# A nanobody against the helical face of a Marinobacter LprI-like protein

The target, a lysozyme inhibitor LprI-like N-terminal domain-containing protein from Marinobacter: MITLSRVIRPFAFLSITLTSVACQAIDNPDAPNYLDAFQSEASAYEQAIFEESQTTSDSMEAYREYIAFLEDELVKASSALAEELSASEKDVFEKSQSAWEAYQEAEKVFVSRVWTPQNFGSSSPFSRLAFYADVLRSRVELLQKYRLQF

The starting binder, a 125-residue nanobody: EVQLVESGGGLVQPGGSLRLSCAASGFTISTFAIAWFRQAPGKEREGVSGIIIVEGSTYYADSVKGRFTISSDNAKNTVYLQMNSLRPEDTAVYYCARDVLFILDDLDELDFLYWGKGTLVTVSS

Predicted structure:
Amino acid sequence: MITLSRVIRPFAFLSITLTSVACQAIDNPDAPNYLDAFQSEASAYEQAIFEESQTTSDSMEAYREYIAFLEDELVKASSALAEELSASEKDVFEKSQSAWEAYQEAEKVFVSRVWTPQNFGSSSPFSRLAFYADVLRSRVELLQKYRLQF
Amino acid sequence: EVQLVESGGGLVQPGGSLRLSCAASGFTISTFAIAWFRQAPGKEREGVSGIIIVEGSTYYADSVKGRFTISSDNAKNTVYLQMNSLRPEDTAVYYCARDVLFILDDLDELDFLYWGKGTLVTVSS
Repeated sequence: MITLSRVIRPFAFLSITLTSVACQAIDNPDAPNYLDAFQSEASAYEQAIFEESQTTSDSMEAYREYIAFLEDELVKASSALAEELSASEKDVFEKSQSAWEAYQEAEKVFVSRVWTPQNFGSSSPFSRLAFYADVLRSRVELLQKYRLQF
Repeated sequence: EVQLVESGGGLVQPGGSLRLSCAASGFTISTFAIAWFRQAPGKEREGVSGIIIVEGSTYYADSVKGRFTISSDNAKNTVYLQMNSLRPEDTAVYYCARDVLFILDDLDELDFLYWGKGTLVTVSS
């Protein structure tokens, strides 16, 4: 009995439309593709910001919702990854997380001081949200990539 | 999860003082904007005061300037609102909220996504 793939296989019927799905290598056939799931959700938020918003105020509200999503995903991805680690591996991961937190804190100070109304006018709040979202998204994606190995 | 918990409300005589606390968990307050809002019976919620802790920047509504002081204790992850010379028109439920924008230009409630449940302040003889 192969433990690999209900993924393709509710698949109890082999129809080979094999398709395409059969080309996915899954180390655990019950595991989701964490990165693809995250990117799909993130793209929906970005669509709301860039393609569906009618005013600057609508776009900023959509960005705030995106950031709330990213902050939540960061916590969930960090916690889920830590559950895969031994105690000594968790210690090293905590040091990595602390270094990243210090980095993102310094970045928030930097963008807050530079993208002000004096320097960039009324677009500055939007720019700060966009830069913060980029920092968060990059970290979440990396954490999800780590999780795919387990 | 992000949580904000207000405390310190109660009944006080006109001219009295209260200190409200907003205890934060799930994030570190030092790099965010934290604000107090209030809603009096039958009125819309309005901004009262705000702080960006890393910058030391504060904001006060005109109606509370000189009477209210916002401050923080980063070690306790808590923001305070010291309310002095209280008046009957200060009677309201007071809410603590977190902004993700690091902005205090005005305190528009639509700019804040994370809210506490509020604490009641009653100023009455």

The site was a helical surface where the target's charged R64, E71, E105, K108 and R128 mixed with its nonpolar I67 and L129. The nanobody met it mainly through CDR3, with CDR1 reaching target E105. Numbering runs sequentially along each chain, without an antibody scheme. Edits always name binder residues, and the partners they touch belong to the target.

All structures here, and the effects of all edits, were inferred from computer prediction rather than measured.

## CDR3 and the basic patch

The first candidate was T31S+L101F+F102Y+D111E. In CDR1, T31 had rested on target E105; in CDR3, L101 had touched L129, F102 had touched K108, and D111 had formed a salt bridge with R64. It ranked worse, and the starting design stayed the running best. No reliable pose emerged, leaving the cause unclear.

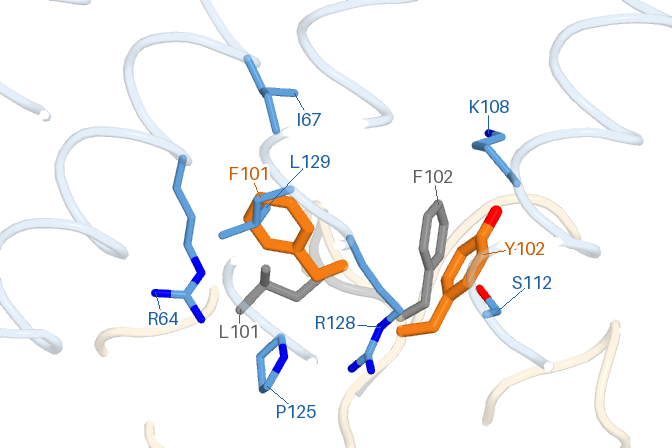
L101F and F102Y laid onto the earlier pose near target K108, R128 and L129, with old side chains gray, new ones orange and target residues blue. Throughout, dashed lines are the polar contacts of just the one model drawn; the text goes by what most predictions agree on, which may be fewer bonds.

Next came L101D+F102Y+I103T, replacing three hydrophobic residues that had leaned on target L129, K108 and R128, respectively. This ranked better and became the running best. D101 kept the L129 contact and added a salt bridge to R128, while Y102 hydrogen-bonded to S112 and T103 to R64. Binder F32 also settled against target K108 and Y132. Polar groups probably suited this charged patch, though no single edit could claim the gain.

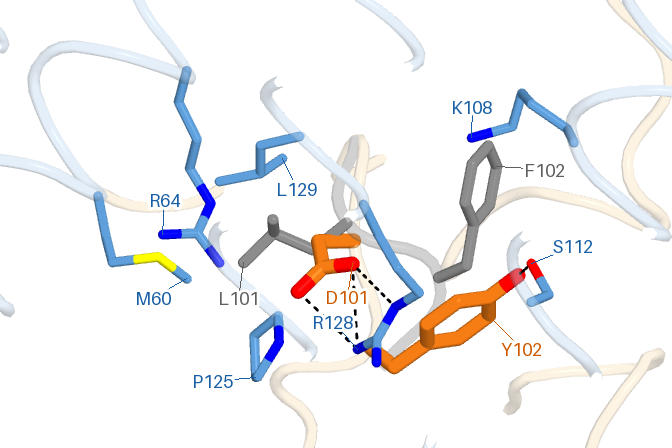
L101D and F102Y beside target K108, S112, R128 and L129.

D99G+D111E+L113V changed three CDR3 residues around target R64: both aspartates had formed salt bridges with it, and L113 had touched it and E65. The ranking improved again, and all three edits were carried forward. The pose shifted, with G99 making no lasting contact, E111 pairing with R128 and touching P125, and V113 resting on R64 and I67. Binder E55 gained a salt bridge to target R113. Less crowding around R64 may have let the loop reseat.

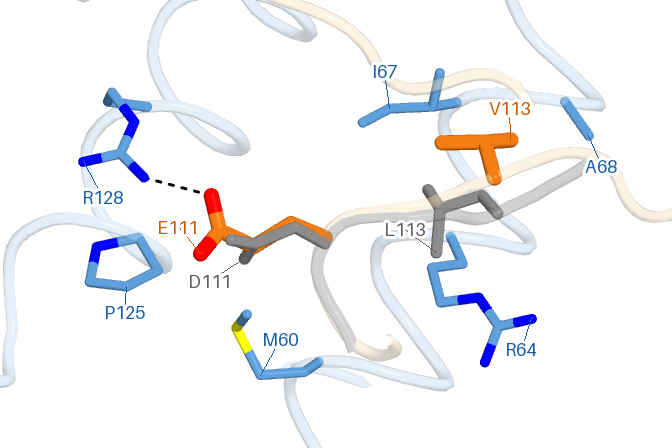
L113V and D111E near target R64, I67, P125 and R128, with the old binder laid onto the new pose.

## CDR2 and the edge of the site

E55D shortened the CDR2 side chain that had just paired with target R113. It ranked better and joined the running best. D55 only grazed R113, but binder F32 regained target Y132, and binder D105 reached P117 and formed a salt bridge with R128. Giving up a peripheral salt bridge apparently allowed a better fit elsewhere.

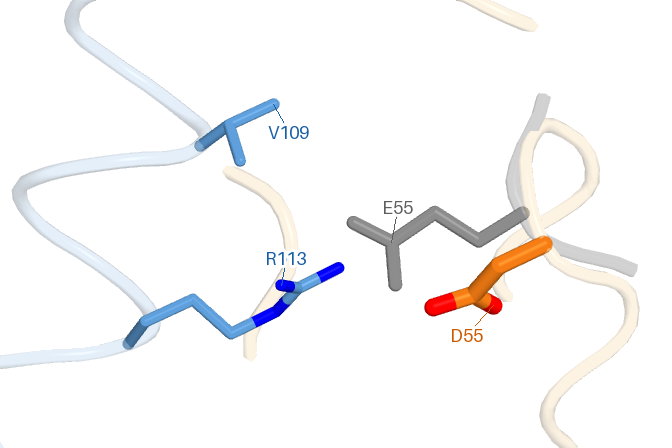
E55D next to target V109 and R113.

In I29V+D55E+F112Y, the old I29 had no regular partner, D55 had brushed target R113, and F112 had made a backbone hydrogen bond to R64. The candidate ranked far worse and was dropped. Y112 kept that bond and E55 restored the salt bridge, but binder F32 lost K108 and Y132, and binder D105 lost P117. This resembled the previous trade in reverse, although the other two edits could have contributed.

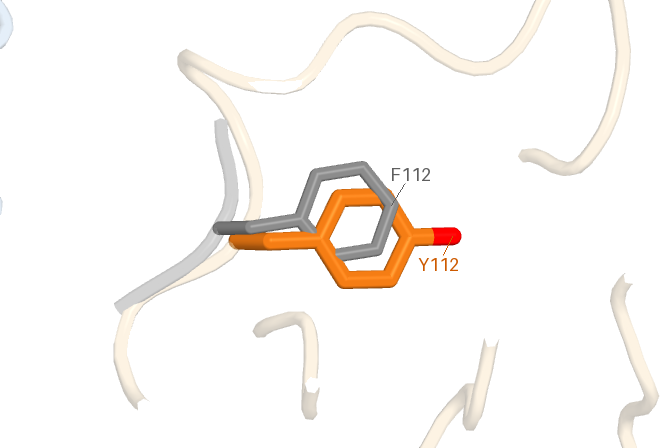
F112Y, with no target residue close enough to be drawn.

## The far end of CDR3

L110D+E111L+V113D swapped the character of three positions. L110 had lain against target S57 and M60, E111 had paired with R128, and V113 had covered R64, I67 and A68. The result ranked far worse, with no dependable pose, and was discarded. Putting charges on nonpolar contacts while removing an arginine's acidic partner was a plausible cause.

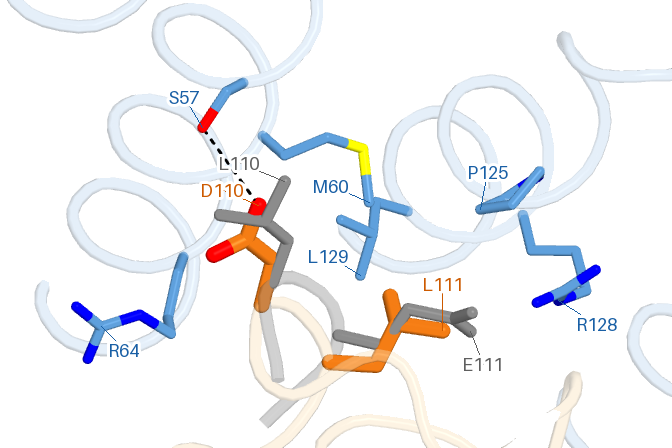
L110D and E111L near target S57, M60, R64 and R128.

## CDR1 against K108 and Y132

F32V altered only the CDR1 phenylalanine that had sat against target K108 and Y132. It ranked far worse than the running best, and the model could not place the binder with confidence. Valine probably could not fill the space the ring had occupied between the lysine's chain and the tyrosine.

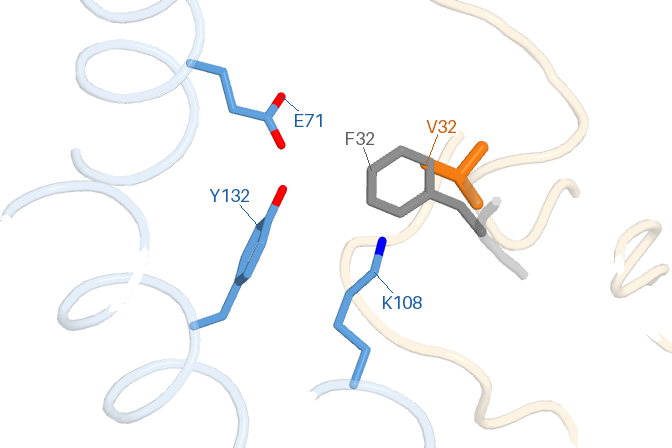
F32V among target E71, K108 and Y132.

F32Y added a hydroxyl to that same ring beside target K108 and Y132. This too ranked far worse and gave no trustworthy pose, so F32 stayed. Aromatic character alone was evidently insufficient. Together, the two edits suggested a snug fit, with valine too small and tyrosine too long or too polar.

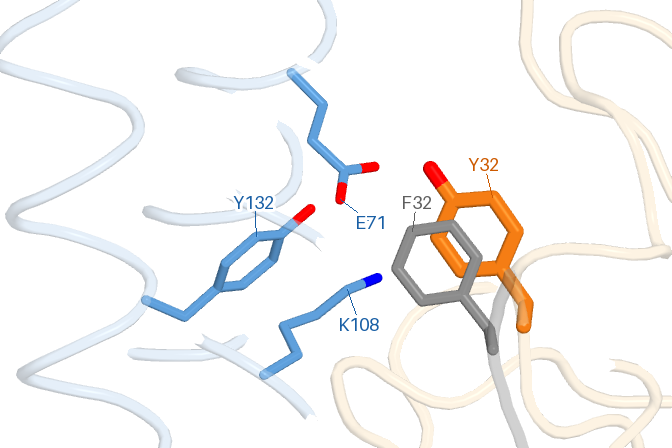
F32Y among target E71, K108 and Y132.

## CDR3 across S112, R128 and L129

Before T103A+L110R+F112I, T103 had hydrogen-bonded to target S112 and R128, L110 had touched S57 and M60, and the backbone of F112 had bonded to R64. The candidate ranked far worse and was set aside without a credible pose. Alanine lacks threonine's hydroxyl, and arginine brought positive charge toward an already basic patch; either might have hurt.

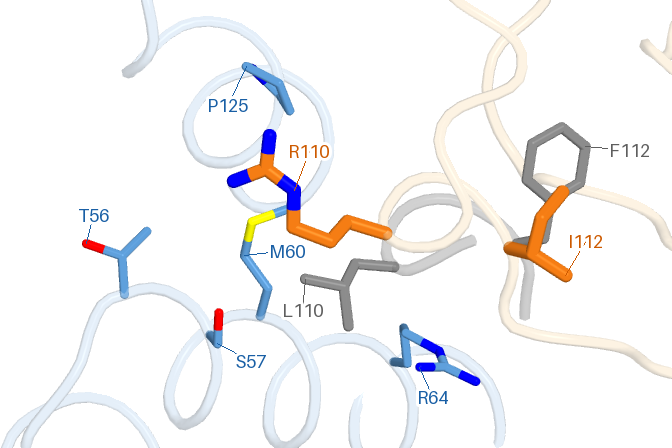
L110R and F112I laid onto the earlier pose near target S57, M60 and R64.

T31I+V100M+Y102H touched both CDR1 and CDR3. T31 had contacted target E105 and K108, V100 had nestled against I67, L129 and Y132, and Y102 had hydrogen-bonded to E105 while lying on K108 and V109. The ranking fell far below the running best, and the pose was uncertain. Methionine may have crowded valine's space, and histidine may have fallen short of E105.

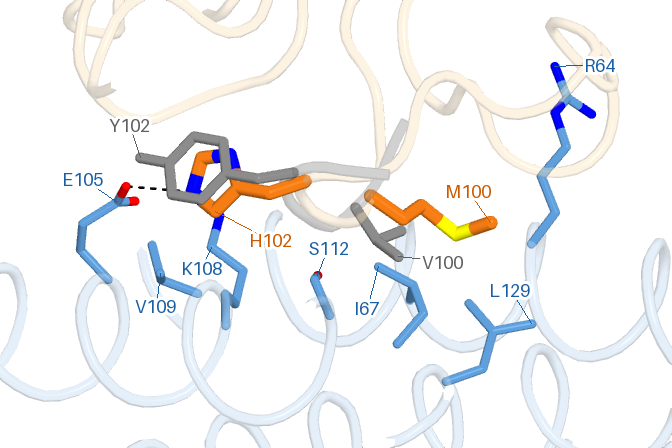
Y102H and V100M near target I67, E105, K108, V109 and L129.

With T31S+G99L+D101L, the edits fell on T31 beside target E105 and K108, on the contact-free G99, and on D101, which had touched K108 and paired with R128. This also ranked far worse, yielded no convincing pose and was not kept. Leucine at 101 could not form the salt bridge, and replacing glycine might have strained the loop.

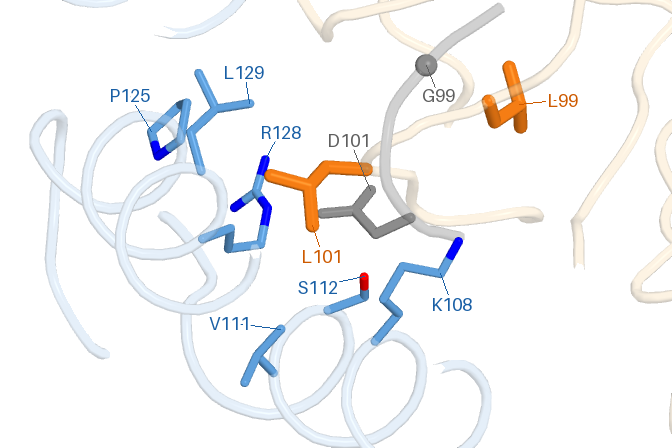
D101L and G99L near target K108, S112, R128 and L129.

## The loop margins and P125

I29V+V54G+D108N+E111D changed three residues with no persistent target contact, one in each CDR, plus E111, which had touched target P125 and paired with R128. It ranked better, and all four edits entered the running best. D111 kept the salt bridge and N108 grazed P125, while V29 and G54 remained without partners.

Elsewhere, D101 gained a hydrogen bond to target S112 and L110 reached P125, though several contacts vanished, including V100's with I67. The contacts did not clearly explain the gain. I29V, also part of an earlier losing candidate, was at least tolerable here.

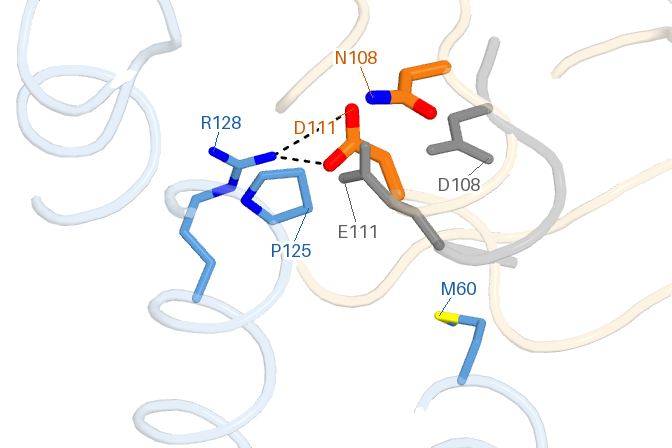
E111D and D108N near target M60, P125 and R128.

## Contacts with E105 and M60

In Y102F+N108Y+L110A, the outgoing Y102 had hydrogen-bonded to target E105 and packed along K108 and V109, N108 had brushed P125, and L110 had rested on M60 and P125. The candidate ranked far worse and was dropped. In a shifted pose, F102 retained only K108, Y108 found no steady partner, and A110 merely skimmed R64. Binder F32 also lost both its partners. Removing the hydroxyl and the leucine's bulk probably loosened two anchors at once.

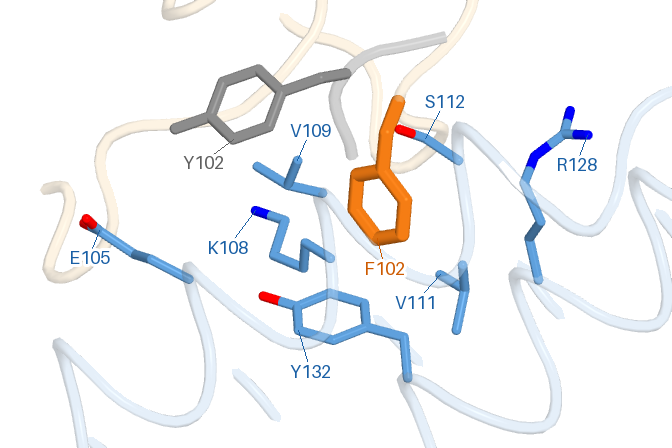
Y102F near target E105, K108, V109 and S112.

Y102K+L110V+F112H revisited Y102 at target E105 and L110 at M60 and P125, along with F112, whose backbone had bonded to R64. It ranked far worse, leaving the running best unchanged and the pose unresolved. Lysine could in principle pair with E105, but it lacked the ring and might have been repelled by K108. Valine also offered less reach than leucine.

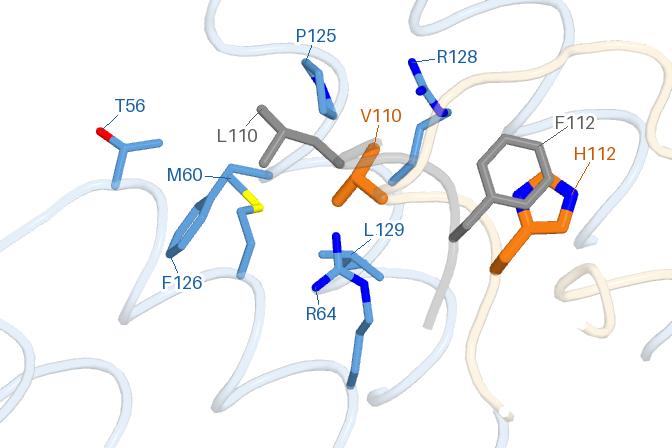
L110V and F112H near target M60, R64, P125 and F126.

V100L+Y102L+D105E+D111E stayed within CDR3. V100 had touched target L129 and Y132, Y102 had spanned E105 to S112, binder D105 had grazed P117, and D111 had paired with R128. Again the ranking was far worse, with no reliable pose. Glutamate at 111 had served in earlier running bests, so suspicion fell more on the other edits, particularly the loss of tyrosine.

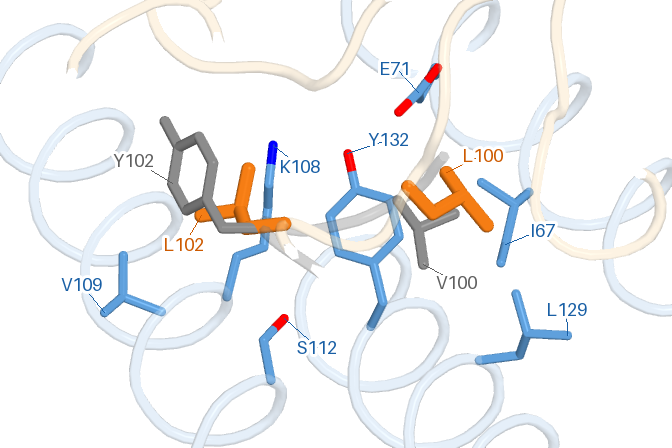
V100L and Y102L near target I67, K108, V109, L129 and Y132.

## What this surface wants

The best design overall came from the I29V+V54G+D108N+E111D candidate. It ranked far better than the start and had a confidently predicted interface. Its net edits were I29V+V54G+E55D+D99G+L101D+F102Y+I103T+D108N+L113V, with position 111 back at aspartate.

Its sequence: EVQLVESGGGLVQPGGSLRLSCAASGFTVSTFAIAWFRQAPGKEREGVSGIIIGDGSTYYADSVKGRFTISSDNAKNTVYLQMNSLRPEDTAVYYCARGVDYTLDDLNELDFVYWGKGTLVTVSS

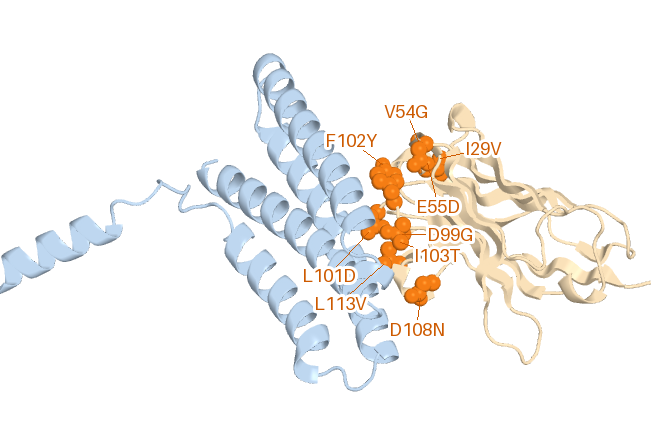
The whole final complex, with the target pale blue, the binder pale orange and side chains that differ from the start as orange spheres.

The predictions favored a CDR3 that met target R128 with acids at binder positions 101 and 111 and a small hydrogen-bonding threonine at 103. Tyrosine at 102 offered a hydroxyl for target E105 and a ring for K108 and V109. Binder R98 and Y114, never edited, engaged target E71, while the loop's backbone bonded to R64.

Around these polar contacts, the models favored closely fitted nonpolar side chains: phenylalanine at 32 against target K108 and Y132, valine at 100 against L129 and Y132, leucine at 110 against M60 and P125, and valine at 113 against R64. At 55, aspartate ranked better than glutamate despite giving up a salt bridge.

The clearest edits to avoid were F32V and F32Y, each tested alone. With less certainty, since the edits came in groups, the predictions also argued against replacing Y102, enlarging V100, shrinking or charging L110, and stripping the acids that faced target R128.